The starting design is an 82-residue minibinder that lays two helices against its target, a pyridoxamine 5'-phosphate oxidase N-terminal domain-containing protein from Weissella. Binding was never measured; all structures and outcomes here are computed predictions.

Target sequence: MTKLTEYVAAAQHMMVLGTAVDEQPSVRVVGFAQDAKAENIFYVVSAPKTPKLAQIQHNKQVAFVTFPGPGGKRISTNQARASVSSKTWPEIAPLFADSEGFKQGHPHPEDEVIIEIQAASLLLDSFVEPAEVISY

Starting binder sequence: GPRPKEEVLEKSEWFVKVGMLAIIKLQGDDAKMVGLYVDPYAFMRRLADGEDVDRLRREFVETLRKYLSDEQIEEILEEVEQ

Here is the predicted structure of the unmutated complex.
């Protein structure tokens, strides 16, 4: 298991996602899953017509920090871009299969919009080992 | 003083489990901003710095009382014991 794989698992599918419009930042807690092949691609499922979706369509630049795992393990980035994904729900559904929080928050995910986040860099940080930056 | 890394990893698990269950209970409202306040990160950093575990657990539970009912907190704590 790579360090990134460990930190993604430690996040338990939860992150704080930051968006901005006209220099006004906004944050919220969202569920996420990492792409099966591209380690710097992440998916967030969103109800249509939410503020975050409108904000992303206006400004693709996003930031996130994951829910902390044991030892304070976190992934963060301020170098990421979000867009509406060309992926369909059946294509990404397996990535969320082990998330009970996702199932409770998204009873009808097939009716929602898939946001794709591509990170140019990821910071892996904790209280128990040296930090690492991965560039893409 | 700072805790040994293995002890930090072990004792962090309680905070992680409680925090995640708290966030899940908040999802049904406009809890997305409130979820920032039940995040255990600052408590785990203080744990790593050597602060008393039992006191930190009590303080985290008191933070949860601002957002969750006593019944919800009891459910979380019972689930963590399973």
């Amino acid at each position: 298991m790579t360090k990134l794989t460990e930190y993604v698992a430690a996040a338990q599918h939860m992150m704080v996602l930051g968006t901005a419009v006209d220099e006004q930042p906004s944050v919220r807690v969202v569920g996420f899953a990492q792409d099966a092949k591209a380690e710097n691609i992440f998916y967030v499922v969103s109800a249509p017509k939410t503020p975050k979706l409108a904000q992303i369509q206006h400004n693709k630049q996003v930031a996130f920090v994951t829910f902390p795992g044991p030892g304070g393990k976190r992934i963060s980035t301020n170098q990421a871009r979000a867009s509406v994904s060309s992926k369909t729900w059946p294509e990404i559904a397996p990535l969320f299969a082990d998330s009970e929080g996702f199932k409770q928050g998204h009873p009808h995910p097939e009716d929602e919009v898939i946001i794709e986040i591509q990170a140019a860099s990821l910071l892996l940080d904790s209280f128990v080992e040296p930090a690492e930056v991965i560039s893409y | 003083g700072p805790r040994p890394k293995e002890e930090v990893l072990e004792k962090s698990e309680w905070f992680v489990k409680v925090g995640m269950l708290a966030i899940i209970k908040l999802q049904g409202d406009d809890a997305k901003m409130v979820g920032l306040y039940v995040d255990p990160y600052a408590f785990m950093r203080r744990l790593a710095d050597g602060e008393d575990v039992d006191r930190l657990r009590r303080e985290f539970v008191e933070t949860l009382r601002k957002y969750l009912s006593d019944e919800q907190i009891e459910e979380i704590l019972e689930e963590v014991e399973q």

The binder's first helix runs from target V128, past the target loop spanning F67 to K73, to target Q12, M14 and G101. Its second helix meets the same loop and reaches target F127 and the strand residues V16, V27 and R74. Each mutant is built on and compared with the current lead, the best design so far. All replacements are in the binder.

## Mutant 1: positions 39 and 45

Replacing D to W at position 39 and R to L at position 45 leaves the ranking about the same. Binder D39 touches target P68 and forms a salt bridge with target R74, whereas W39 finds no lasting partner. Binder L45 rests on target F127, as the arginine does. The salt bridge appears dispensable, although shifts elsewhere may offset its loss. The starting design remains the current lead.

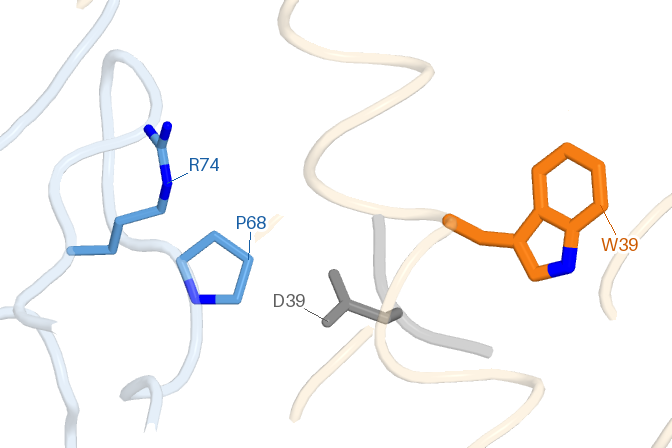
D to W at position 39 beside target P68 and R74, with the old side chain gray, the new one orange and target residues blue. Here and below, any dashes link polar atoms that lie close in one sampled model; some don't hold up in repeat predictions, and the text doesn't count them.

## Mutant 2: positions 20 and 44

Together, M to Y at position 20 and M to L at position 44 are predicted to stabilize the complex. Binder Y20 keeps the methionine's contacts with target Q12, M14 and F67, while binder L44 retains target P68 and adds F127. Binder I23 also reaches target M14. Less flexible side chains may suit these surfaces, but neither replacement can be credited alone. Both are carried forward.

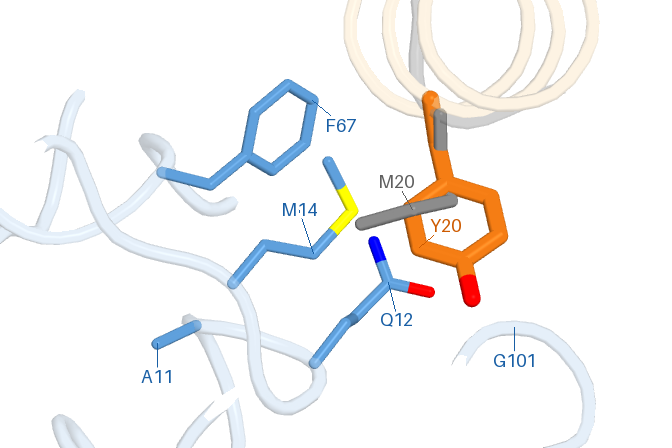
M to Y at position 20, with target Q12, M14, F67 and G101.

## Mutant 3: positions 13 and 45

With E to S at position 13 and R to F at position 45, the design ranks far worse. Binder E13 only grazes target P70, and S13 has no regular contact; binder F45 stays on target F127. Elsewhere, binder S12, D39 and P40 lose their packing against target P70, P68 and F67, respectively. A looser hold on that loop may explain the drop, and the pair is discarded.

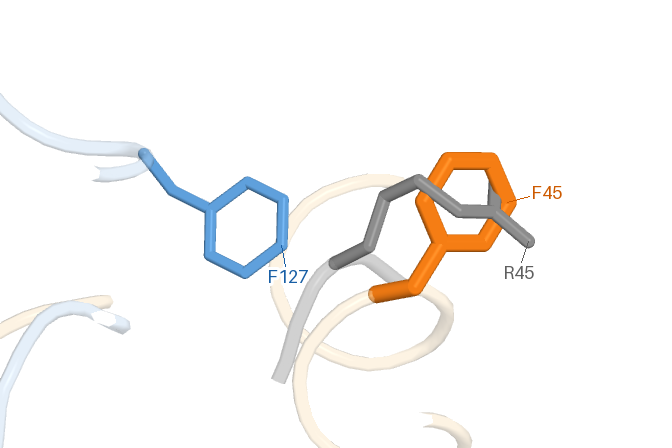
R to F at position 45, with target F127.

## Mutant 4: position 37

Y to V at position 37 comes out ahead in the prediction. The tyrosine makes no consistent contact, but the smaller valine settles against target V16 and F67. A compact hydrophobic group probably fits this patch more easily than a long aromatic one. This mutant becomes the current lead.

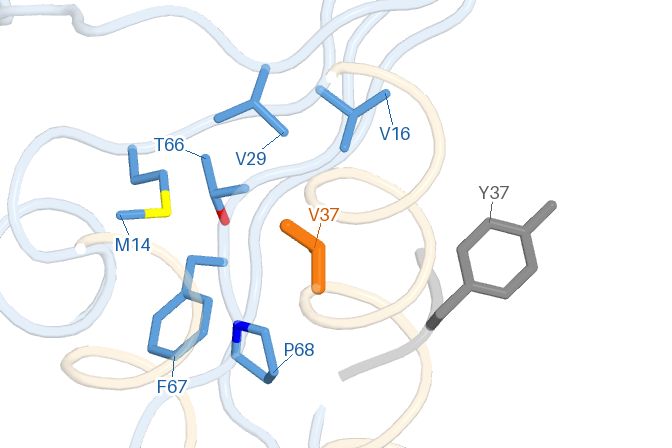
Y to V at position 37 near target V16, V29 and F67, with the old binder laid onto the new pose.

## Mutant 5: position 41

Y to H at position 41 is predicted to weaken binding. Tyrosine lies against target P68, G72, R74 and F127. Histidine gives up G72 and gains a hydrogen bond to R74, which apparently does not compensate for a smaller, more polar ring. The binder keeps Y41.

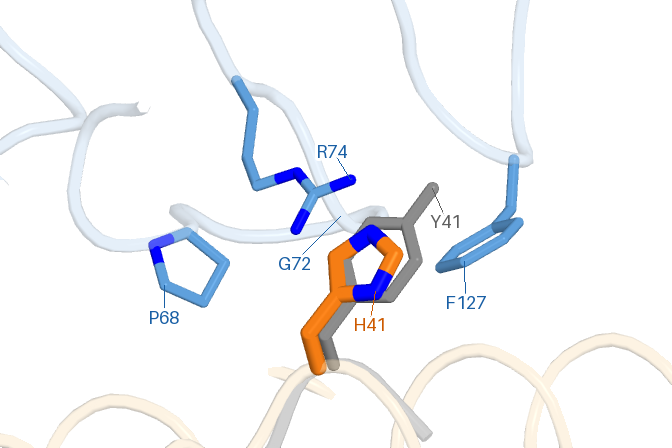
Y to H at position 41, among target P68, G72, R74 and F127.

## Mutant 6: position 9

The design ranks far lower with L to M at position 9. Methionine retains leucine's contacts with target P70 and V128 and adds K73. However, binder Y20 loses target F67 and binder Y41 loses target G72, so the longer side chain may disturb how the whole binder sits. Leucine stays.

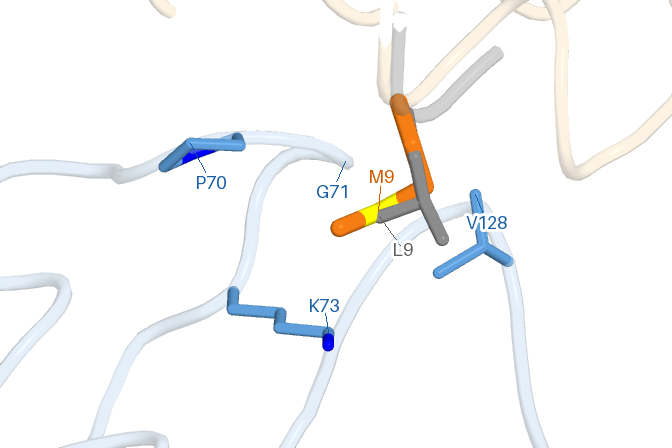
L to M at position 9, with target P70, K73 and V128.

## Mutant 7: positions 37 and 48

Combining V to I at position 37 with A to F at position 48 gives a mutant that ranks worse. Binder I37 adds target V29 to V16 and F67, and binder F48 touches target F127, as alanine does. Meanwhile, binder Y41 loses target G72. Extra bulk at either site could be responsible, and neither replacement is kept.

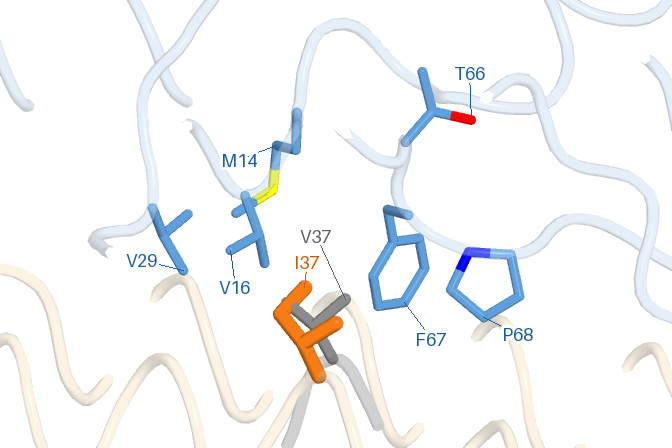
V to I at position 37, with target V16, V29 and F67.

## Mutant 8: position 45

R to I at position 45 is predicted to destabilize the complex. Both side chains contact target F127, and the differences appear on the other helix: binder L9 leaves target V128, and binder E13 replaces S12 against target P70. This suggests a less favorable seating of the binder. Arginine is retained.

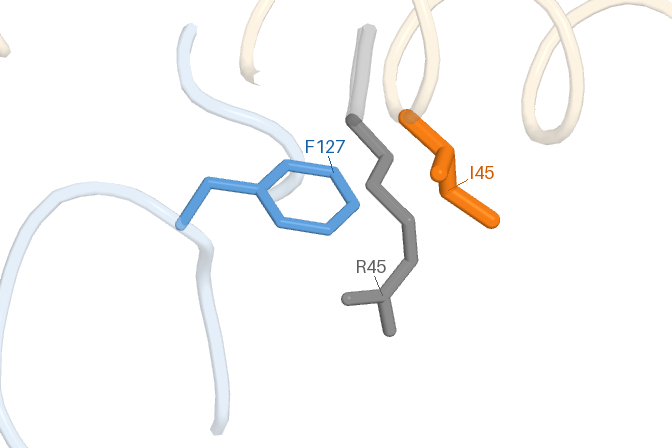
R to I at position 45, with target F127.

## Mutant 9: position 9

L to Q at position 9 comes out far behind in the prediction. Glutamine keeps target P70 but loses V128, while binder D39 gains a salt bridge with target R74. Losing V128 cannot be a general explanation, since methionine keeps it and also fares badly. This lead may be sensitive to the shape of the side chain here, and it remains unchanged.

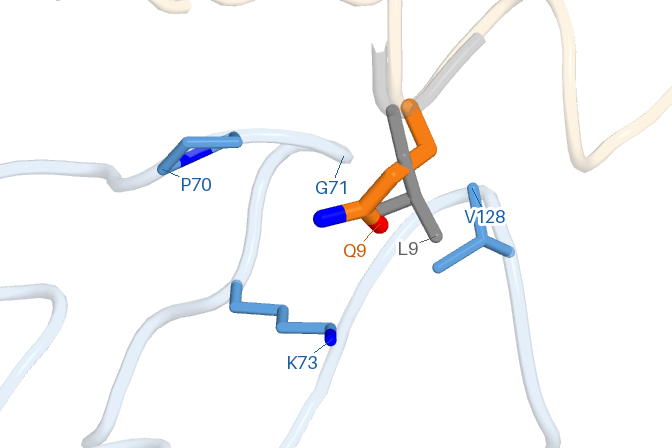
L to Q at position 9, with target P70, K73 and V128.

## Mutant 10: position 40

P to L at position 40 is predicted to strengthen binding. Proline only brushes target F67 and P68, whereas leucine packs against both. Binder K5 gains a salt bridge with target E129, and binder Y41 a hydrogen bond to the backbone of target T66, although binder L9 loses target V128 and Y41 loses target G72. Leucine plausibly fills the space better, and it restores the backbone NH that proline lacks. The mutant becomes the current lead.

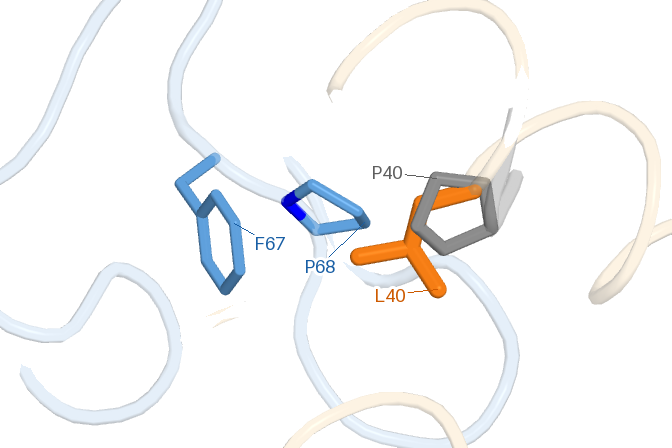
P to L at position 40, with target F67 and P68.

## Mutant 11: position 44

L to F at position 44 ranks about level with the current lead. The ring keeps target P68 and F127 and extends to G69, G71 and G72, but binder Y20 loses target F67. Gains and losses may cancel, and leucine stays.

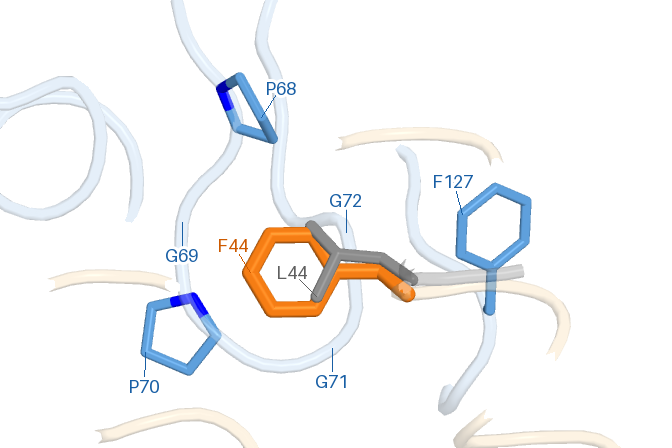
L to F at position 44, with target P68 through G72 and F127.

## Mutant 12: position 9

The ranking hardly moves with L to I at position 9. The side chain trades target P70 for V128, and binder E13 takes over the P70 contact. The exchange seems even and is not adopted.

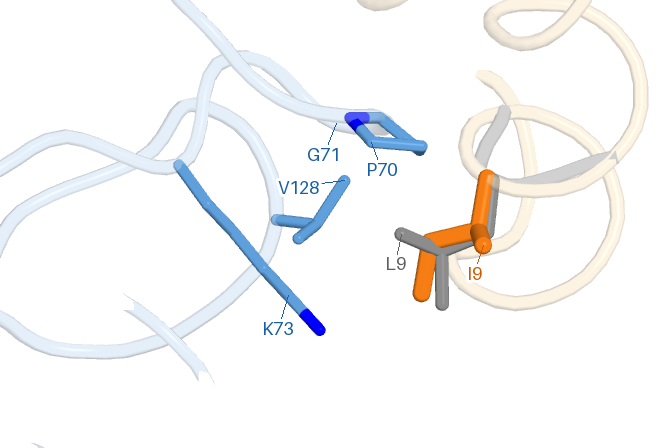
L to I at position 9, with target P70, K73 and V128.

## Mutant 13: position 9

L to V at position 9 likewise ranks neither higher nor lower. Valine also switches from target P70 to V128, with binder E13 covering P70. The current lead thus appears to tolerate several branched hydrophobic residues here, and it keeps leucine.

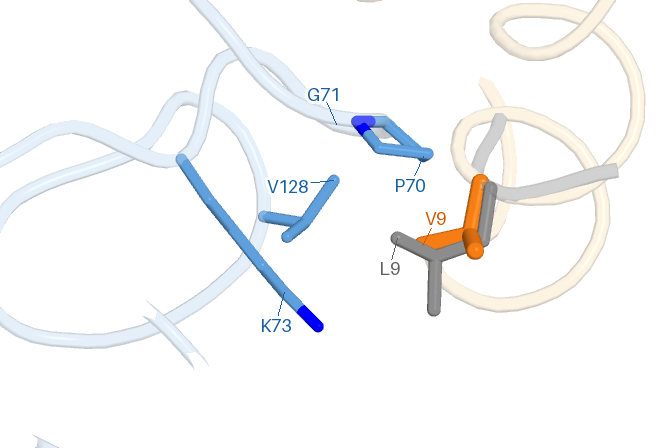
L to V at position 9, with target P70, K73 and V128.

## Mutant 14: positions 5 and 12

The pairing of K to F at position 5 and S to A at position 12 ranks far worse. In the current lead, binder K5 touches target V128 and pairs with E129, while binder S12 rests on target P70 and hydrogen-bonds to the G71 backbone. The mutant cannot be placed reliably on the target, so its contacts are unknown. Neither new side chain can make those polar interactions, which may explain the fall. Both replacements are dropped.

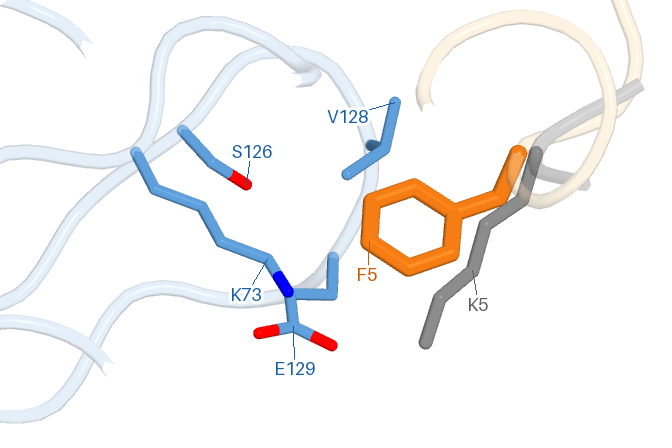
K to F at position 5 near target K73, V128 and E129, with the mutant laid onto the earlier design's pose.

## Mutant 15: position 41

Predicted binding is essentially unchanged by Y to F at position 41. Phenylalanine loses the hydrogen bond to target T66 but still meets target P68, R74 and F127. Taken with the histidine result, this suggests that the six-membered ring matters more than the hydroxyl. Tyrosine remains.

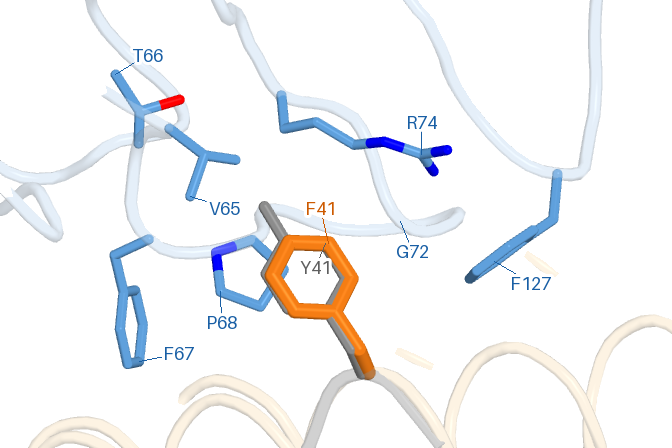
Y to F at position 41, with target T66, P68, R74 and F127.

## Mutant 16: position 45

R to Q at position 45 comes out about even in the prediction. Glutamine preserves the contact with target F127, so a positive charge seems unnecessary here. The current lead stands.

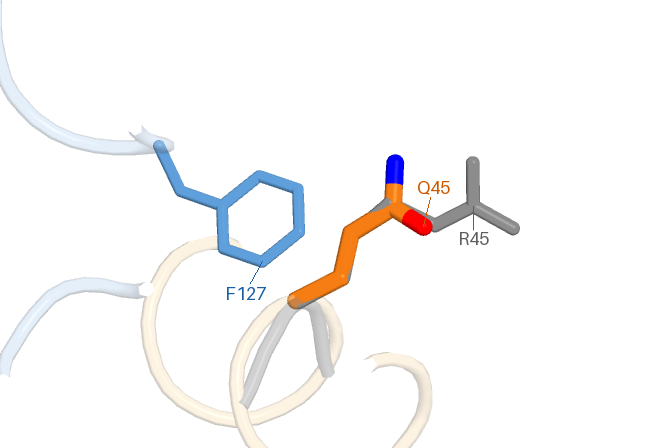
R to Q at position 45, with target F127.

## Mutant 17: positions 9 and 20

Introducing L to E at position 9 and Y to A at position 20 makes little difference to the ranking. Binder E9 keeps target P70 and forms a salt bridge with K73. Binder A20 retains target F67 but gives up Q12, M14 and a hydrogen bond to the G101 backbone. The new charge pair may offset those losses, or both replacements may be nearly neutral. Neither is carried forward.

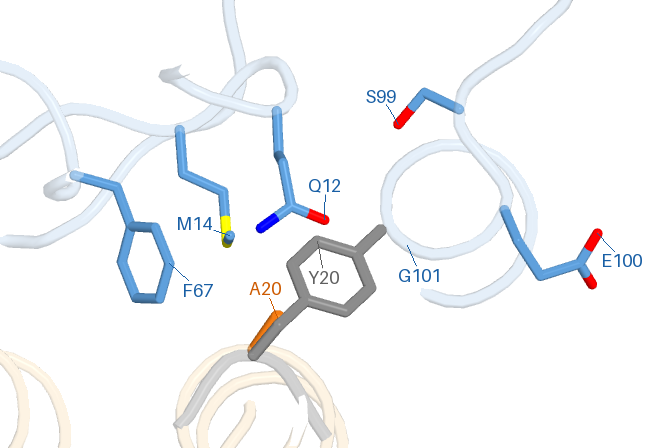
Y to A at position 20, with target Q12, M14, F67 and G101.

## Mutant 18: position 5

K to R at position 5 ranks much like the current lead. Arginine keeps the contact with target V128 and the salt bridge with E129. It also approaches the positively charged target K73, at no apparent net cost. Lysine stays.

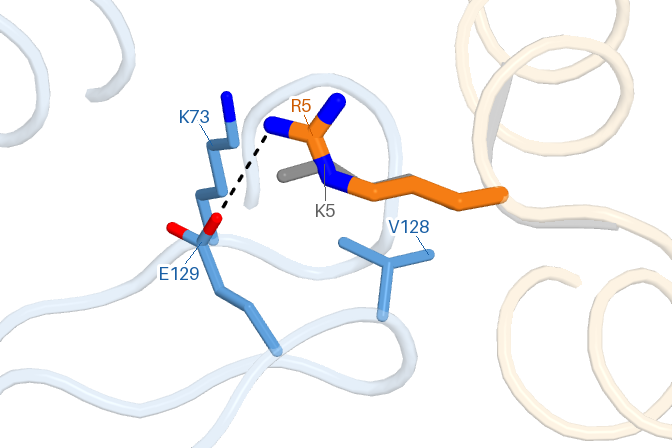
K to R at position 5, with target K73, V128 and E129.

## The resulting design

The best design overall is mutant 10, which ranks far higher than the start. It carries M to Y at position 20, Y to V at position 37, P to L at position 40 and M to L at position 44.

Final binder sequence: GPRPKEEVLEKSEWFVKVGYLAIIKLQGDDAKMVGLVVDLYAFLRRLADGEDVDRLRREFVETLRKYLSDEQIEEILEEVEQ

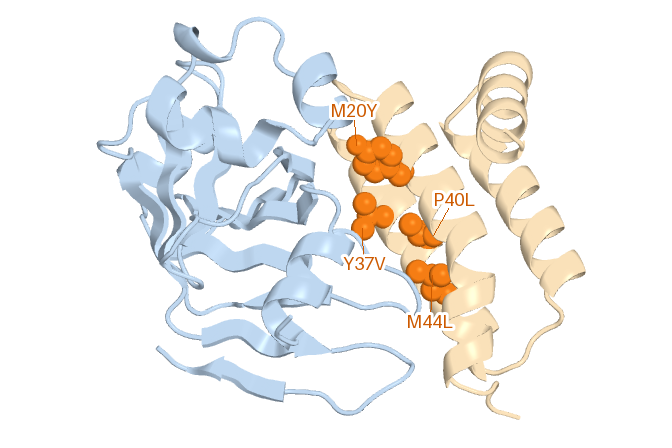
The whole final complex, with the target pale blue, the binder pale orange and the side chains that differ from the start as orange spheres.

For this target, the predictions favor well-fitted hydrophobic packing around target V16, F67, P68 and F127. The clearest evidence is for a compact valine at binder position 37 and a leucine at 40, each an improvement by itself. Binder Y20 and L44 are favored as a pair, and position 41 does about equally well with tyrosine or phenylalanine. The predictions also favor retaining the binder's polar links to target E129 and G71, through lysine or arginine at position 5 and serine at 12, although these were only removed together.

They disfavor histidine at binder position 41, isoleucine at 45, the combination of S13 with F45, and enlarging 37 and 48 together. Branched hydrophobic residues are the safer choice at binder position 9, where methionine and glutamine rank far lower in an earlier lead. Additional contacts alone are a poor guide, because a side chain that reaches farther can cost the binder packing elsewhere.